Mutating a minibinder against a DinB family protein

The target was a DinB family protein from Bacillaceae.

Target sequence: MDRAVWKLAEDVRGYTLDILDSIPEELTDVVPEGFNNSVRWNAGHILLDQYLWFYHKIDDSMPLAEIAPFFSYGSSPRDWTEDNQPPSIGEIKRLLKEQIPFLKETFAARFDERLNEESEHGIRTIGDVIPRTIYHEGLHTGTLISLRKKLLDQ

Starting binder: SEEEERILRRVKRLVKKMTPKELIRLLFVVSDRYERSPNPRVRRFLARIGRIIVIELLKQRARRRRS

A model of the two together, with the target as the first chain:
């Protein structure tokens, strides 16, 4: 199970990065009609969601307060000012690439550890989180695919 | 609704007393519930709570940069 879940996480992240690489950088901050957010927001949201499940275990390694206000539900690309900018799309891609190896190194031997927070649906251990966040990434990857189609079709 | 507006006003008061770590915990709760709620009205309400938290995080960041 451990090998299979990490293989899937790596494969899904690779697909996410391939989709992001296929979208011209100048379009990554456009919010087209019918969408709530941009490509950069969705990429940052995938990054944030993965770390957010472990906020109590990675505080020192990744300052969540730096990215959370830009990519949480309730935030919007319209709120990003020159003085309060999230990471660039290039930096987000780099962080996404580094994230899965980091999680594997940090948590693979710790799957039975309990989380400090209980989710509404009973996700209780570190090992329960990884499949859930793979699923969540898939939802936002689907949004990225739809955004790409809309942005390139005009 | 009037109940929703009352809750939002209470959240606005509470977040001002929270540390960044406490605000992150609250964002986790909001995000988890948002993803599991298929009802668009509930999602919009949760996003409004999320926005209050986001604004407070940005305000606290700005205050730290001034000192």
């Amino acid at each position: 199970m451990d090998r299979a879940v990490w293989k899937l996480a790596e494969d899904v992240r690779g697909y996410t990065l391939d989709i992001l690489d296929s979208i011209p950088e100048e379009l990554t901050d456009v919010v087209p009609e019918g969408f709530n957010n941009s490509v950069r927001w969705n990429a940052g949201h995938i990054l944030l969601d993965q770390y957010l499940w472990f906020y109590h275990k990675i505080d020192d390694s990744m300052p969540l307060a730096e990215i959370a206000p830009f990519f949480s539900y309730g935030s919007s690309p319209r709120d990003w000012t020159e003085d309060n900018q999230p990471p660039s799309i290039g930096e987000i891609k780099r962080l996404l690439k580094e994230q899965i190896p980091f999680l594997k190194e940090t948590f693979a031997a710790r799957f039975d550890e309990r989380l400090n927070e209980e989710s509404e649906h009973g996700i209780r251990t570190i090992g329960d989180v990884i499949p859930r966040t793979i699923y969540h990434e898939g939802l936002h990857t689907g949004t990225l695919i739809s955004l790409r189609k809309k942005l390139l079709d005009q | 609704s009037e109940e929703e507006e009352r809750i939002l006003r209470r959240v606005k008061r509470l977040v001002k007393k929270m540390t960044p770590k406490e605000l992150i915990r609250l964002l986790f709760v909001v995000s988890d519930r948002y993803e599991r709620s298929p009802n668009p009205r509930v999602r919009r309400f949760l996003a409004r709570i999320g926005r209050i938290i986001v604004i407070e995080l940005l305000k606290q960041r700005a205050r730290r940069r001034r000192s």

All structures and binding changes described here were computed, and none was measured in an experiment.

The first variant changed the starting binder, the initial reference, from F to I at position 28 and R to K at position 65. F28 had rested against target L52 and W53, and R65 had hydrogen-bonded to the target backbone at D83. The modelled interface deteriorated. K65 kept that bond, while I28 traded W53 for target H56, perhaps covering the tryptophan less well than a flat ring could.

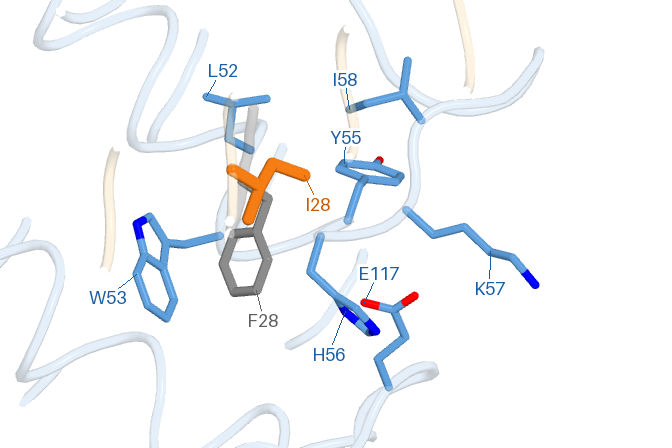
F to I at position 28 near target L52, W53 and H56, with the old side chain gray, the new one orange and target residues blue. Each close-up shows one of several predicted models, with close polar atoms joined by dashes; the text counts only contacts that most of the models share.

Next came F to G at position 28 and E to P at position 35, where the glutamate had hydrogen-bonded to target Y73 and H136. A weaker binder was expected. The binder shifted, G28 hardly reached the target, and P35 touched W53 and Y73 without the hydrogen bonds. Glycine and proline also tend to destabilize helices.

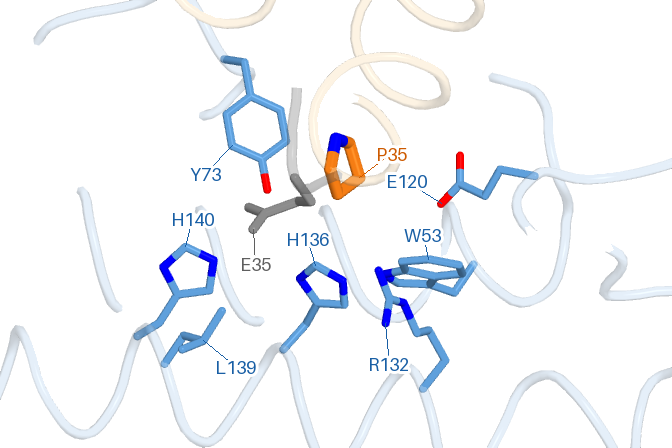
E to P at position 35, with target W53, Y73 and H136.

L to F at position 27 was paired with R to N at position 61. The leucine had sat against target S72, and the arginine had hydrogen-bonded to target N84. The modelled interface deteriorated sharply. No reliable placement of the binder emerged, leaving no contacts to explain why.

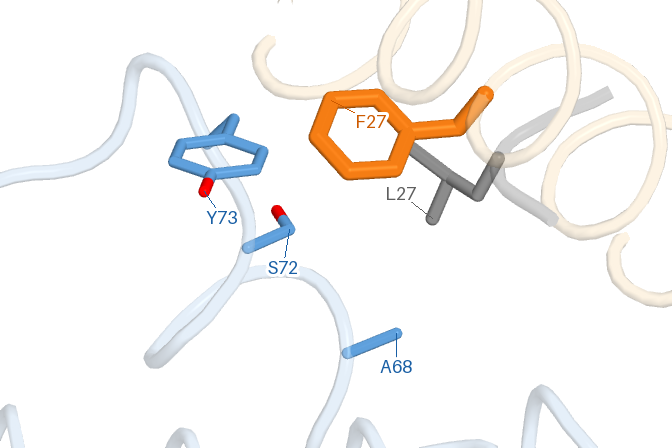
L to F at position 27, with target A68, S72 and Y73.

Another variant combined E to S at position 35, the partner of target Y73 and H136, with A to G at position 47, which only grazed target Y73 and G74. It was expected to be a much weaker binder, and its position on the target was uncertain. Serine may have been too short to replace the acid, and glycine may have loosened its helix.

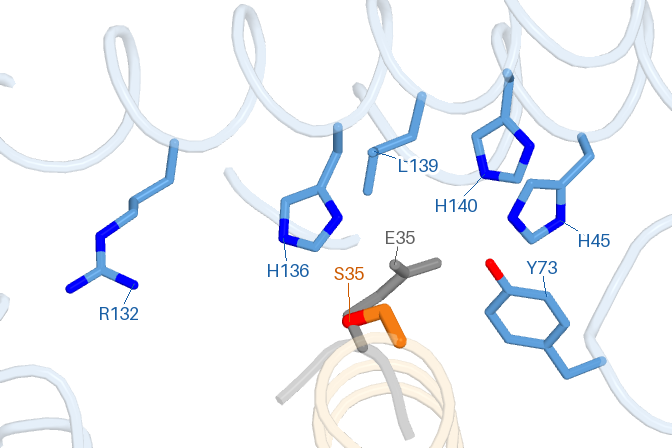
E to S at position 35, with target Y73, R132 and H136.

Y to H at position 34 and L to Q at position 57 replaced residues lying against target Y73 and P69, respectively. The modelled interface deteriorated badly. Both contacts survived, and binder K21 even gained hydrogen bonds to the target backbone. The contacts did not explain the drop, though more polar side chains may suit those rings poorly.

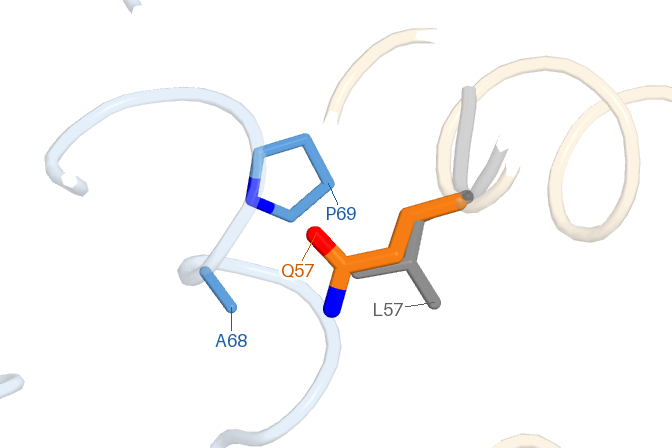
L to Q at position 57, with target A68 and P69.

D to K at position 32 came with L to I at position 57. The aspartate had touched target W53, and the leucine target P69. This variant was expected to bind more weakly. K32 formed a salt bridge with target D49, but I57 left P69, and binder L27, E35 and R51 each lost some packing. Those losses may have outweighed the new charge pair.

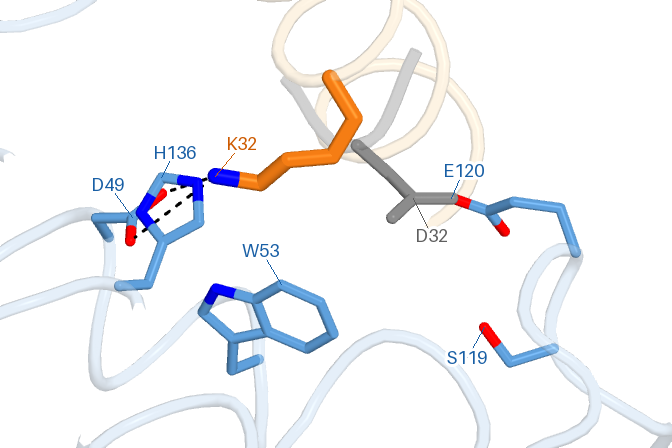
D to K at position 32, with target D49 and W53.

The next mutations were R to S at position 36 and L to D at position 57. R36 had leaned on target H121, near the like charge of target R132, and L57 on P69. The modelled interface deteriorated. The binder moved, S36 scarcely met H121, and binder R61 lost its bond to N84. D57 still touched P69, but a charge is probably a poor partner for a proline ring.

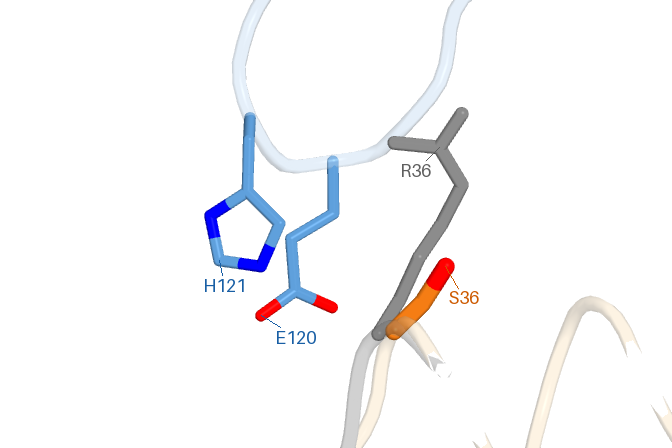
R to S at position 36 near target E120 and H121, with the old binder laid onto the new pose.

E to D at position 35 was tried with L to R at position 58. E35 had bonded to target Y73 and H136, while L58 had covered target P69 and F70. The modelled interface improved, and this variant became the reference. D35 kept the hydrogen bonds and added a salt bridge to target R132, despite lying near acidic target D49. R58 stayed on P69 and paired with target D79, while binder R61 and R64 paired with target E66. Better charge matching was a plausible cause, though neither mutation was tested alone.

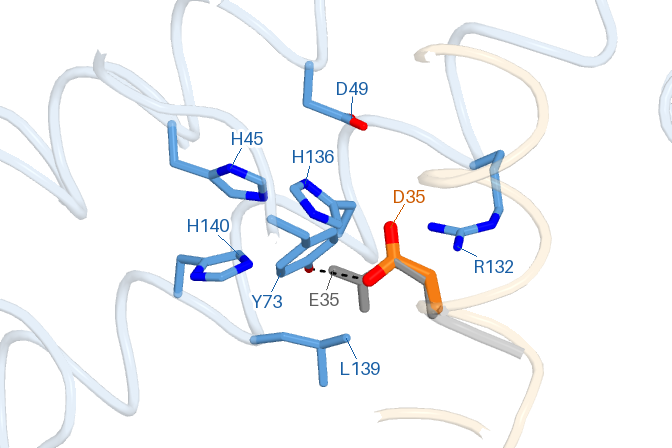
E to D at position 35, with target D49, Y73, R132 and H136.

On this background came D to S at position 32, which had touched target W53 and S119, and A to L at position 62, which had no steady partner. The modelled interface was essentially unchanged, so the reference stayed. S32 only brushed target H121, L62 reached target N84, and binder R58 let go of D79. Gains and losses may have cancelled.

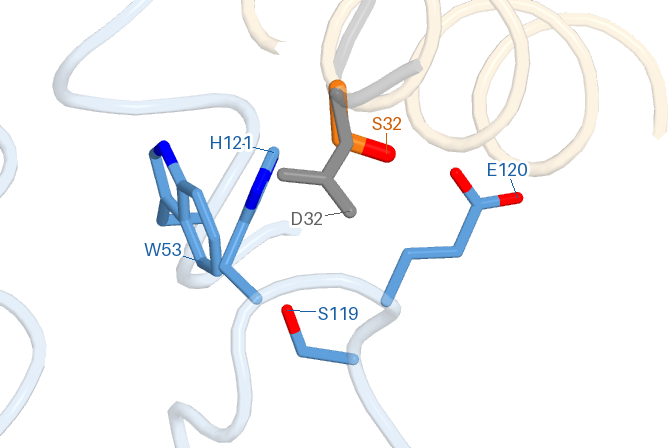
D to S at position 32, with target W53, S119 and H121.

A to Q at position 47 accompanied R to N at position 61. A47 had been at the fringe of target Y73 and G74, whereas R61 had engaged target E66, F70 and N84. Expected binding stayed about level, and neither mutation was kept. Q47 remained peripheral, and N61 hydrogen-bonded to the target backbone at A65. The arginine's contacts appeared replaceable.

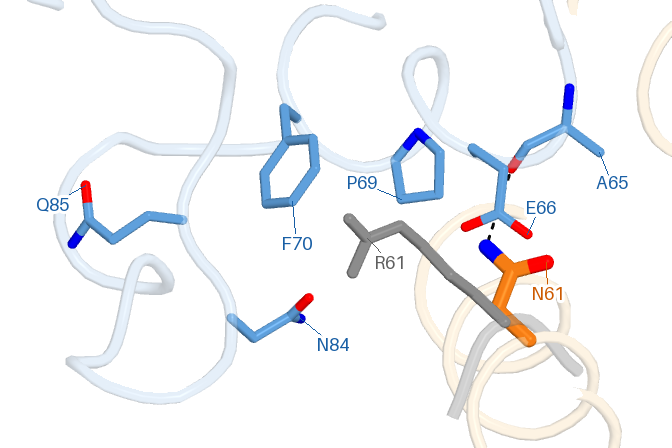
R to N at position 61, with target A65, E66, F70 and N84.

L to F at position 27, beside target S72, was then combined with R to E at position 36, beside target H121 and R132. A far weaker binder was expected, with no dependable bound arrangement. Both variants carrying F27 had ended this way, suggesting that the ring did not fit, although E36 could also have contributed.

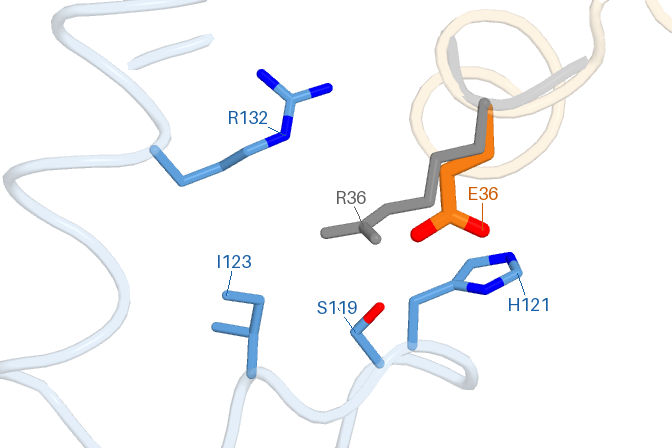
R to E at position 36 near target H121 and R132, with the variant laid onto the earlier design's pose.

F to M at position 28 and L to K at position 57 followed. In the reference, F28 lay against target L52, W53 and Y55, and L57 against P69. The modelled interface deteriorated greatly. K57 still met P69, but M28 retained only L52, and binder I24 and R25 also lost Y55. Flexible methionine may have supported this aromatic patch poorly.

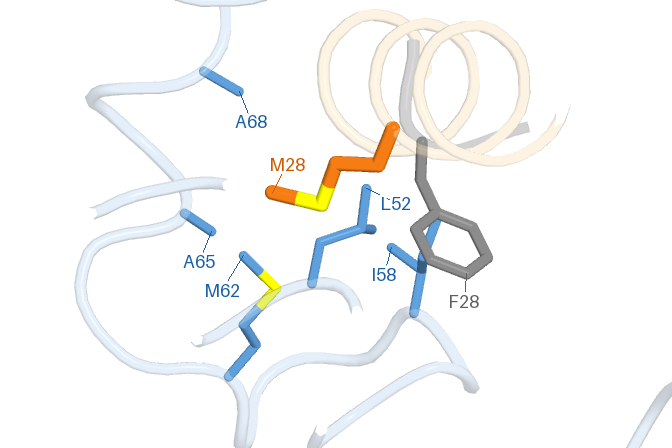
F to M at position 28 near target L52, I58 and A65, with the old binder laid onto the new pose.

R to L at position 25 was joined by R to Y at position 33. These arginines had formed salt bridges with target E117 and E120, respectively, and R25 had also touched target Y55. The variant was expected to be a much weaker binder. L25 kept the packing and Y33 hydrogen-bonded to E120, but neutral residues could not supply the charge pairing, the likely cost.

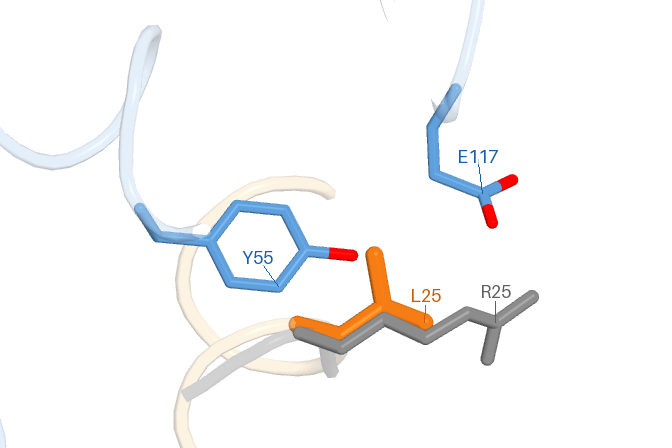
R to L at position 25, with target Y55 and E117.

R to Y at position 58 and R to E at position 64 replaced the salt-bridge partners of target D79 and E66. The modelled interface deteriorated severely. Y58 settled on target P69 and F70, E64 found no steady partner, and the binder shifted, taking its I24 and R25 off target Y55. Making this stretch more negative probably suited the acidic surface badly.

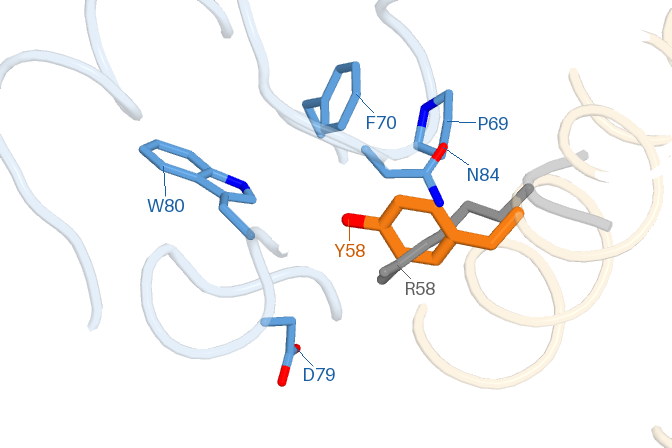
R to Y at position 58, with target P69, F70 and D79.

S to N at position 31 was paired with R to N at position 61. S31 had simply touched target Y73, while R61 had reached target E66, F70 and N84. A stronger binder was expected, and this became the new reference. N31 packed against target L52 and Y73 and hydrogen-bonded to target S72 and the Y73 backbone. N61 bonded to the target's A65 backbone and touched E66. Since N61 had brought no gain alongside Q47, the amide at position 31 was the likelier source.

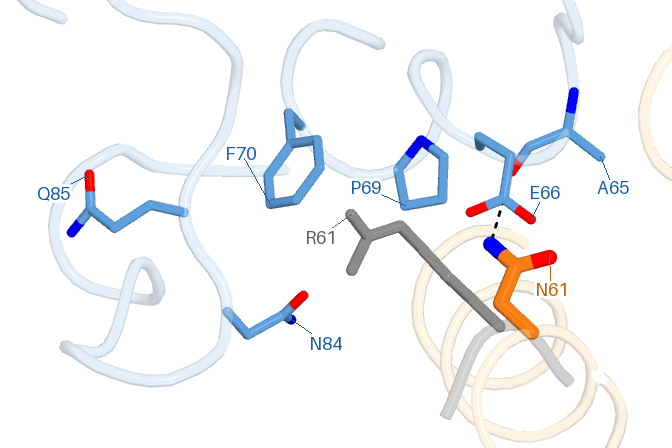
R to N at position 61, with target A65, E66 and N84.

F to Y at position 28, on target L52, W53 and Y55, came with N to S at position 31, reverting the residue bonded to target S72 and Y73. The modelled interface deteriorated. Y28 lost Y55, and S31 merely touched Y73, without hydrogen bonds. This fitted a useful role for N31, though the added hydroxyl at position 28 may have shared the blame.

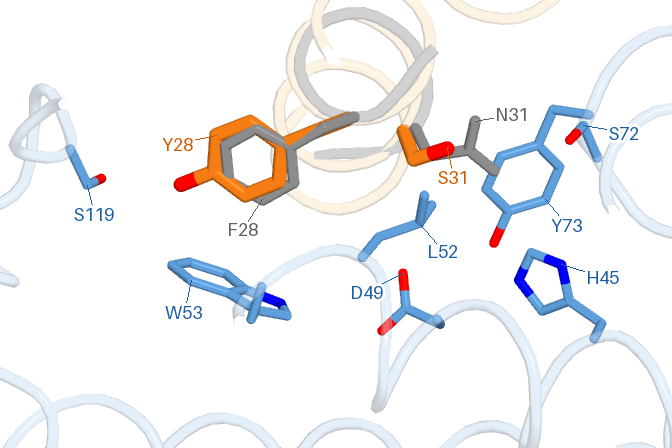
N to S at position 31 and F to Y at position 28, with target L52, W53, S72 and Y73.

R to K at position 51 was combined with V to S at position 54. R51 had paired with target D79 and bonded to the target's G74 backbone, and V54 had touched target P69 and S75. The modelled interface was about as good as before, and the reference stood. K51 kept the salt bridge but lost the backbone bond, while S54 gained one to P69, possibly an even trade.

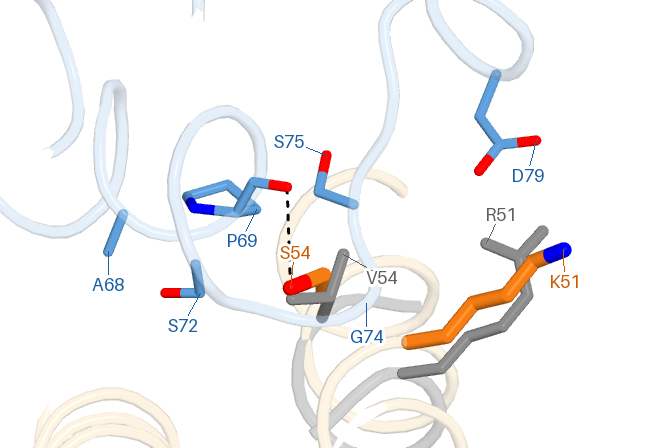
V to S at position 54 and R to K at position 51, with target P69, G74, S75 and D79.

The best design overall carried S to N at position 31, E to D at position 35, L to R at position 58 and R to N at position 61. It was expected to be a far stronger binder than the start, with a confidently modelled interface.

Final binder: SEEEERILRRVKRLVKKMTPKELIRLLFVVNDRYDRSPNPRVRRFLARIGRIIVIELRKQNARRRRS

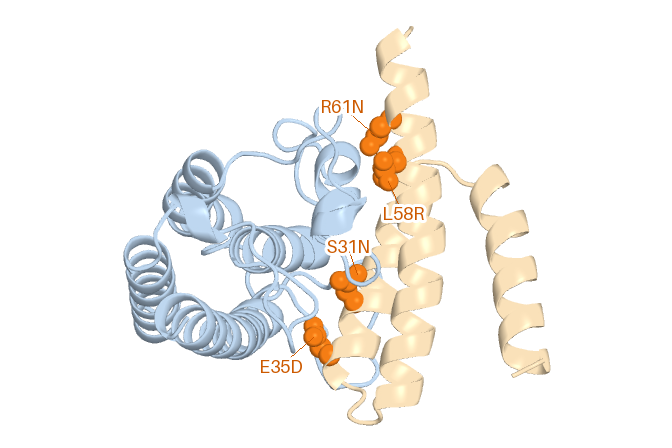
The whole final complex, with the target pale blue, the binder pale orange and side chains differing from the start as orange spheres.

Although every mutation was tested in a pair, the predictions favored a consistent pattern. On the binder's second helix, they preferred phenylalanine at position 28 against target L52, W53 and Y55, leucine at 27 beside S72, an amide at 31 bonding to S72 and Y73, and a short acid at 35 bonding to Y73 and H136. On the third helix, they favored leucine at 57 against target P69. Positive side chains suited binder positions 25, 33, 51 and 64, facing target E117, E120, D79 and E66. Arginine at 58 belonged to the best design, though there it only packed against P69.

The predictions argued against a ring at binder position 27, any tested replacement at 28 or 57, proline or serine at 35, and stripping away the positive charges that faced the target's acids.